The target is an anti-sigma factor antagonist from Actinomycetes, or possibly one domain of it.

Target sequence (residues cited without a prefix): MSPLPIGSGTLREVDVPHDADPGDSAGPAAVPHCAVAESQLGDVRVLTVAGTVDVLTAPQLKAAIAAAAGSSPTAIVVDLTAVEFLASTGMGVLVEAHGQLAPAVRLVVVADGPATSRPLKLVGIANIIDLFSTLDEAVADITG

Starting antibody Fv (heavy chain H: and light chain L:, each numbered sequentially): VH: QVQLQQSGAELVRPGTSVKISCKASGYTLTNNLIGWVKQRPGHGLEWIGDIDLGDGATNYNEKFKGKATLTADTSSSTAYMQLSSLTSEDSAVYFCATPWFEEDYWGQGTTLTVSS VL: DIQMTQSSSSFSVSLGDRTTITCKASEDYLTHYAWFQQKPGNAPRLLISGLYPSQTGVPSRFSGSGSGKDYTLSITSLQTEDVATYYCQQASYTPTTFGGGTKLEIK

None of these binders has been made or assayed, so every structure and binding effect is a prediction.

## Design 1

Problem: With the starting Fv as the template, what does L:T31S in CDR-L1 do?

Solution: It gives a poorer predicted binder. Serine keeps the hydroxyl and drops a methyl group, but neither Fv docks convincingly, so contacts cannot explain the difference.

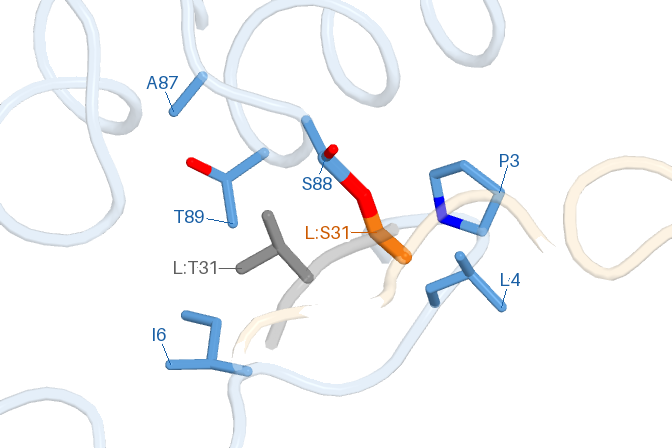
L:T31S near target A87, S88 and T89, with the old side chain gray, the new one orange and target residues blue. Throughout, dashed lines are the polar contacts of just the one model drawn; some don't hold up in repeat predictions, and the text doesn't count them.

## Design 2

Problem: How do L:D28N and L:T31I, both in CDR-L1, fare together?

Solution: The calculation disfavors them. They remove a negative charge and a hydroxyl, but with no reliable pose, neither can be singled out.

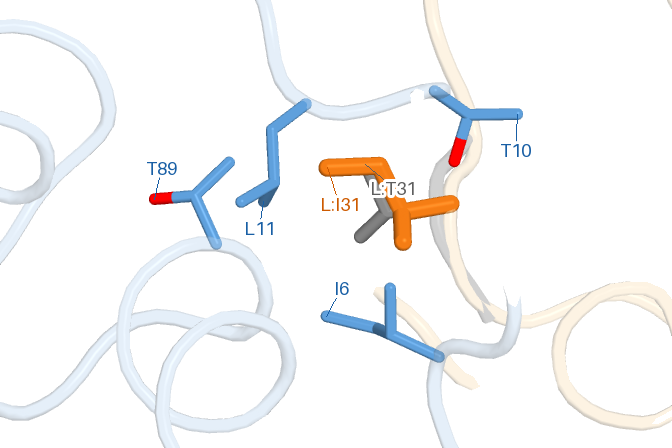
L:T31I near target I6, T10, L11 and T89, with the old binder laid onto the new pose.

## Design 3

Problem: What follows from L:T31V alone?

Solution: Predicted affinity falls. Valine is a nonpolar counterpart of threonine, yet a lost hydroxyl cannot be the whole story, since serine also did worse. The pose remains uncertain.

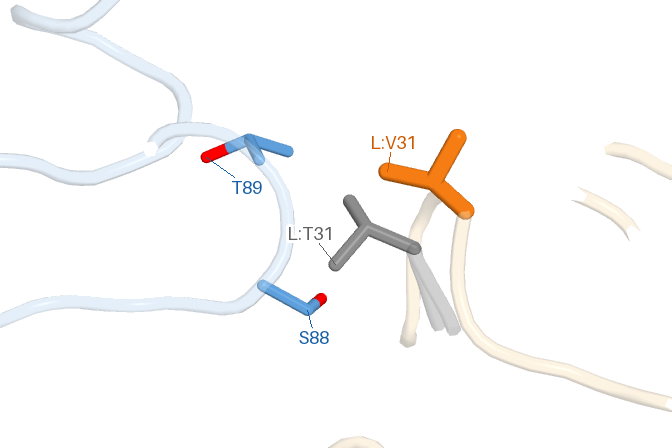
L:T31V near target S88 and T89, with the old binder laid onto the new pose.

## Design 4

Problem: What if L:D28F puts an aromatic ring in CDR-L1?

Solution: The change is predicted to be deleterious. No dependable pose emerges to show why, and the starting Fv remains the template.

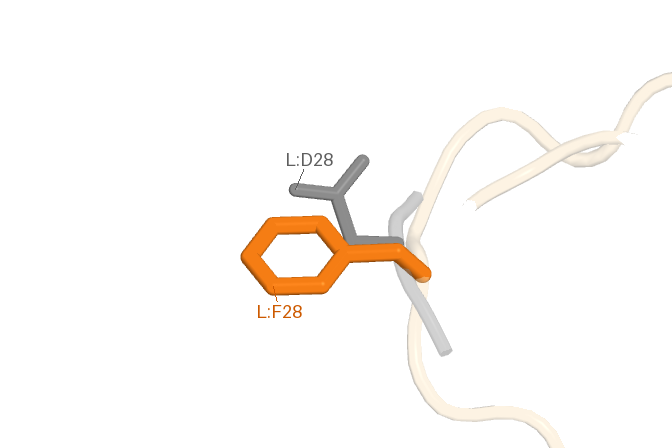
L:D28F, with the old binder laid onto the new pose and no target residue close enough to draw.

## Design 5

Problem: What is the effect of H:T30K in CDR-H1 with H:W100Y in CDR-H3?

Solution: This design is a better predicted binder. A credible pose appears, in which H:K30 forms a salt bridge with D130 and H:Y100 rests against P3. Opposite charges attract and aromatic rings pack well on proline, so either change could contribute. Both enter the template.

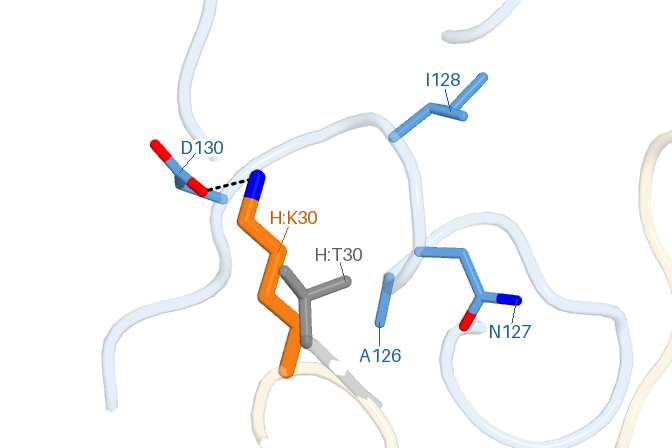
H:T30K near target A126, N127, I128 and D130.

## Design 6

Problem: How does the template respond to H:F101G in CDR-H3 and L:H32L in CDR-L1?

Solution: It becomes less likely to bind, by the model. H:F101 lay against G124, N127 and I128, and L:H32 against S88 and V123; now the pose is unreliable. Glycine removes a whole ring of packing surface and leucine cannot make histidine's side-chain hydrogen bonds, so either may be responsible.

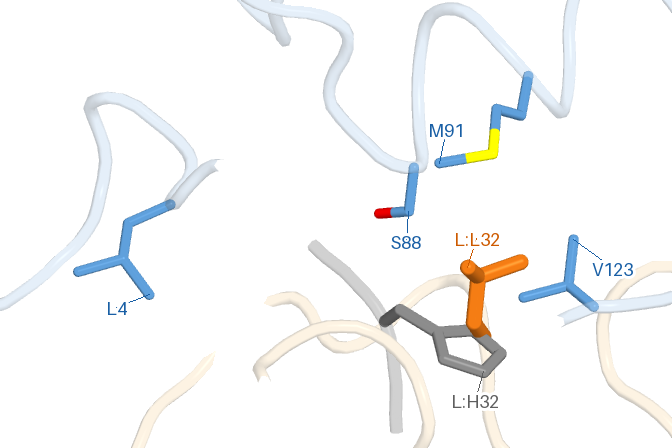
L:H32L near target L4, S88, M91 and V123.

## Design 7

Problem: What if L:H32L is paired instead with L:Y52F in CDR-L2?

Solution: Predicted affinity falls, and the pose again becomes uncertain. In the template, L:Y52 packs against V95 and hydrogen-bonds to the V123 backbone. Phenylalanine lacks the hydroxyl for such a bond, although the loss of L:H32 could equally explain the result.

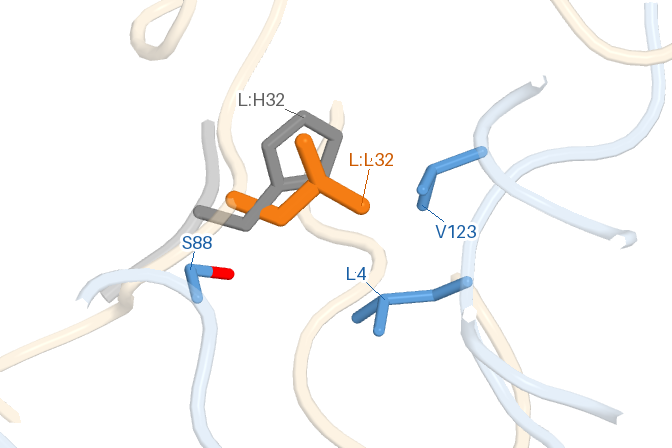
L:H32L near target L4, S88 and V123, with the variant laid onto the earlier pose.

## Design 8

Problem: What do H:G35N in CDR-H1 and L:T31N do?

Solution: Together they are predicted to be about neutral. In a shifted pose, H:N35 grazes L122, where glycine had no stable contact. L:N31 keeps threonine's packing against S88 but loses its hydrogen bond. The effects may be small or may cancel, and the template is unchanged.

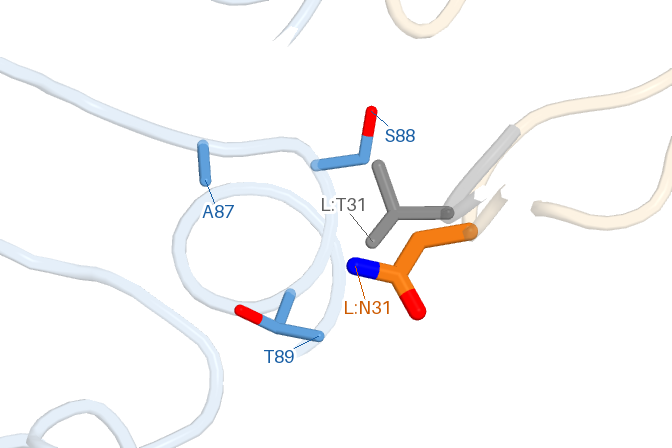
L:T31N near target A87, S88 and T89.

## Design 9

Problem: How do H:L33Y in CDR-H1 and H:D104L in CDR-H3 fare?

Solution: The calculation strongly disfavors them, and no trustworthy pose survives. H:L33 sat against K121 and L122, where a bulkier tyrosine may not fit. H:D104 had no lasting target contact, but losing its charge could disturb the loop.

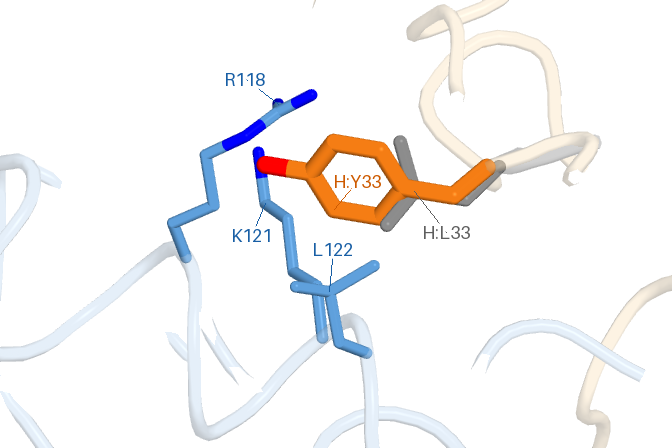
H:L33Y near target R118, K121 and L122, with the variant laid onto the earlier pose.

## Design 10

Problem: What comes of H:G35A with L:A91Q in CDR-L3?

Solution: Predicted affinity rises. The pose moves, and the longer L:Q91 brushes L122 and V123, whereas alanine brushed P5. H:A35, like glycine, makes no stable target contact, though it might stiffen the backbone. These faint contacts hardly explain the gain. Both changes are carried forward.

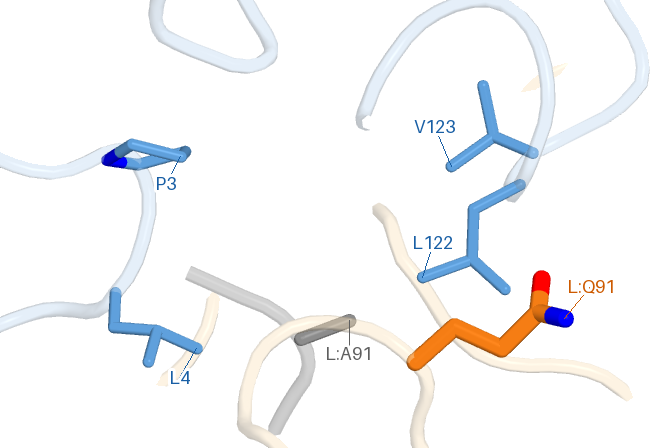
L:A91Q near target P3, L4, L122 and V123.

## Design 11

Problem: What happens with H:F101W and L:H32D?

Solution: The design is a much poorer predicted binder, with no reliable pose. H:F101 nestled among V95, G124, I125 and I128, and L:H32 lay against V123. Tryptophan may overfill that hydrophobic patch, and burying aspartate beside valine would be costly, but the two effects cannot be separated.

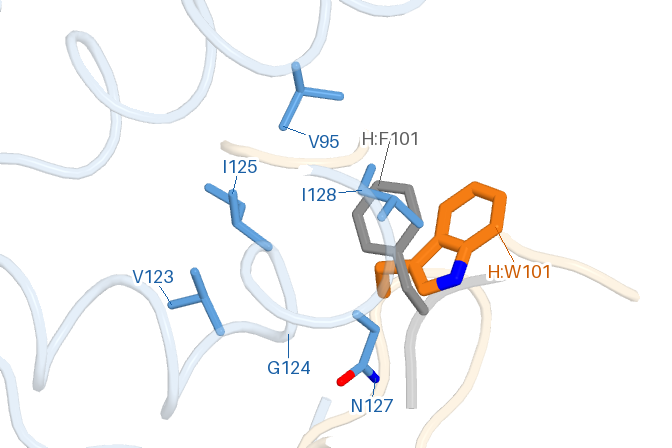
H:F101W near target V95, G124, I125 and I128.

## Design 12

Problem: What does H:N31H in CDR-H1 do by itself?

Solution: It is predicted to be beneficial and joins the template. Asparagine packed against K121, A126 and N127, hydrogen-bonding to N127 and the K121 backbone. Histidine stays against K121 but bonds to the L131 backbone instead.

As the pose shifts, H:L29 gains packing on N127 and I128, and H:D55 forms a salt bridge with K121. H:K30 loses its bridge to D130, and H:F101 leaves G124 and I125. The benefit probably comes from this wider reseating rather than from one bond.

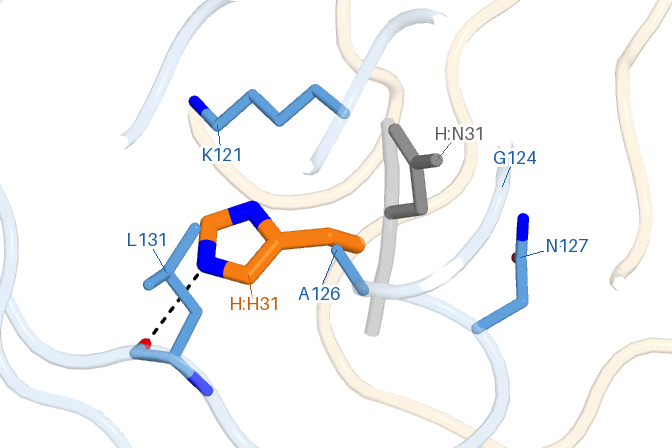
H:N31H near target K121, A126, N127 and L131.

## Design 13

Problem: What is the effect of H:F101D with L:Y52N?

Solution: Predicted affinity falls sharply. H:D101 keeps phenylalanine's contact with I128 but loses V95, and the shorter L:N52 gives up tyrosine's bond to the V123 backbone. In the altered pose H:Y100 reaches I128, but L:H32 leaves V123 and L:T94 loses its hydrogen bond to R118. A charge against a hydrophobic patch is one likely cost.

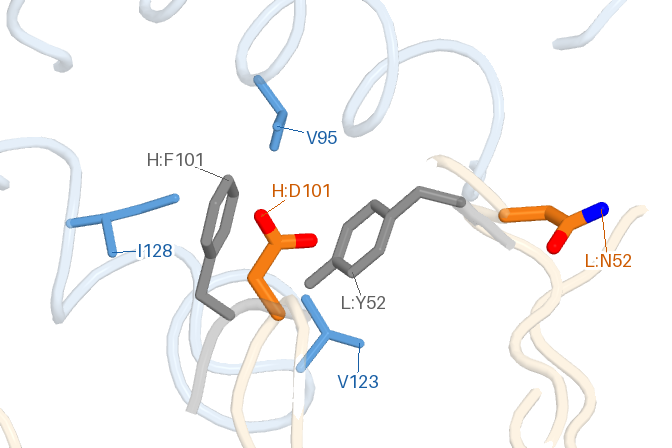
H:F101D and L:Y52N near target V95, V123 and I128, with the old binder laid onto the new pose.

## Design 14

Problem: How do H:D50Y in CDR-H2 and H:P99G in CDR-H3 fare?

Solution: The design is far less likely to bind, by the model, and has no dependable pose. H:D50 formed a salt bridge with R118, which tyrosine cannot do. H:P99 packed against L122, V123 and G124, with a backbone hydrogen bond to N127. Glycine removes that ring and probably loosens the loop, so either change could be costly.

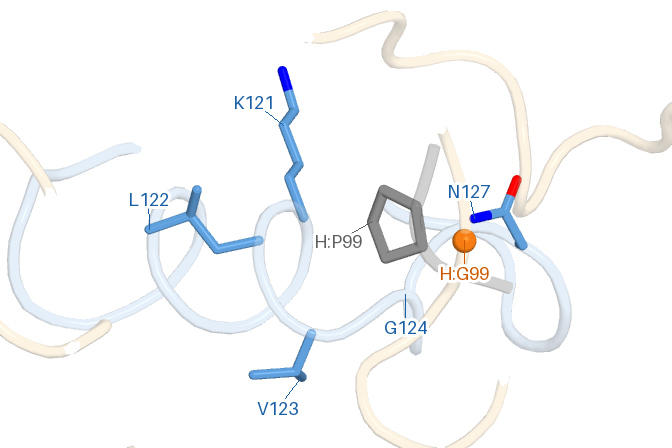
H:P99G near target L122, V123, G124 and N127, with the variant laid onto the earlier pose.

## Design 15

Problem: What results from combining L:T31A, L:G50Y in CDR-L2, and L:T94N and L:T96I in CDR-L3?

Solution: The calculation favors the set, and all four enter the template. Where glycine only grazed S88, L:Y50 packs against S88 and V123. L:T31 lay along F85, L86 and A87 with backbone bonds to S88; in the new pose, L:A31 meets S8 and G9 instead.

L:H32 moves from V123 to G7, bonding to its backbone, while H:L29 gains D130 and L:L51 loses M91. L:N94 gives up threonine's bond to R118 and only brushes it and L4. L:I96 grazes R118 and L122, where threonine packed against L122. The added ring and the grip on the target's N-terminal loop may outweigh these losses, but no change is isolated.

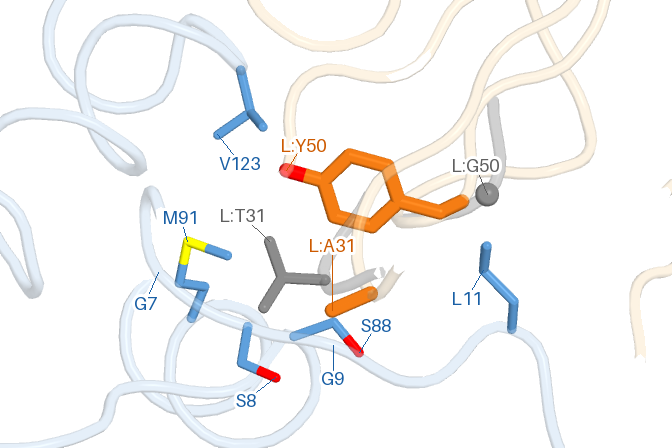
L:T31A and L:G50Y near target S8, G9, S88 and V123, with the old binder laid onto the new pose.

## Design 16

Problem: What do H:L29S in CDR-H1 and L:H32L do on this template?

Solution: They make a poorer predicted binder. H:L29 spanned N127 to D130, whereas serine reaches only N127, albeit with a hydrogen bond. L:L32 trades histidine's packing and bonds to the G7 and S8 backbone for contact with V123.

The shifted pose also separates L:A31 from S8, L:S92 from I6 and L:Y93 from P5. H:K30 gains packing on F132 and a salt bridge with D141, apparently too little to compensate.

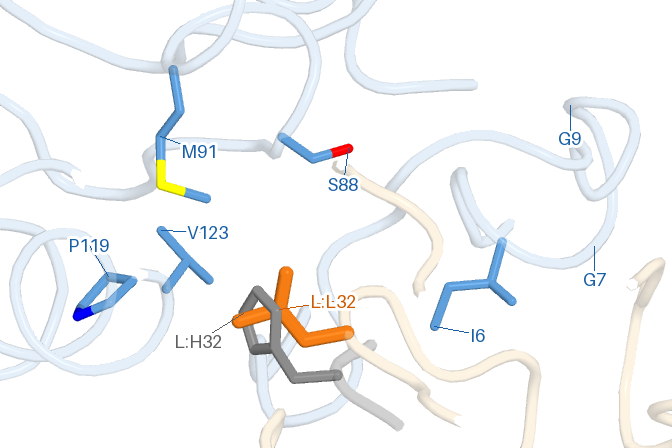
L:H32L near target I6, G7, S88 and V123.

## Design 17

Problem: What is the effect of H:P99V with L:L30R in CDR-L1?

Solution: The pair is predicted to be deleterious. H:V99 keeps proline's contact with G124 and gains a backbone bond to N127, but loses L122. L:R30 reaches F85, where leucine had no stable contact. The pose shifts and H:L29 loses I128, I129 and D130, perhaps because proline was holding CDR-H3 in shape.

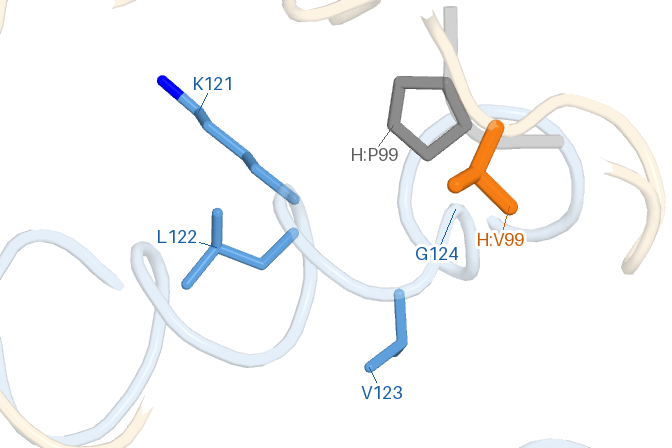
H:P99V near target K121, L122, V123 and G124.

## What the target wants

Design 15 is the best overall and a much better predicted binder than the start, with an interface modelled at moderate confidence. It carries H:T30K, H:N31H, H:G35A, H:W100Y, L:T31A, L:G50Y, L:A91Q, L:T94N and L:T96I.

Final sequence: VH: QVQLQQSGAELVRPGTSVKISCKASGYTLKHNLIAWVKQRPGHGLEWIGDIDLGDGATNYNEKFKGKATLTADTSSSTAYMQLSSLTSEDSAVYFCATPYFEEDYWGQGTTLTVSS VL: DIQMTQSSSSFSVSLGDRTTITCKASEDYLAHYAWFQQKPGNAPRLLISYLYPSQTGVPSRFSGSGSGKDYTLSITSLQTEDVATYYCQQQSYNPITFGGGTKLEIK

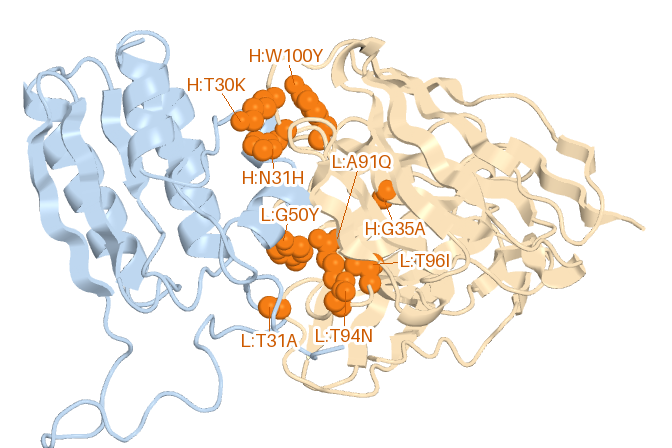
The final complex, with the target pale blue, the binder pale orange and side chains that differ from the start as orange spheres.

The predictions favor acidic side chains facing the target's basic helix residues: H:D50 at R118, and H:D52 and H:D55 at K121. The neighboring hydrophobic surface suits nonpolar and aromatic groups, with H:L33 and H:P99 on L122, H:F101 on V95 and I128, and L:Y50 and L:L51 on V123.

At the edges, the model favors leucine at H:29 along N127 to D130, and histidines that can bond to exposed backbone: H:H31 at L131, and L:H32 at G7 and S8. L:A31, L:S92 and L:Y93 help hold the N-terminal loop. Only H:N31H shows a predicted gain on its own.

The calculation argues against charges on the hydrophobic surface, greater bulk at H:33 or H:101, shrinking H:L29 or H:F101, and replacing H:D50, H:P99, L:H32 or L:Y52. Each of these warnings rests on changes made in pairs, so the blame at any single position remains an inference.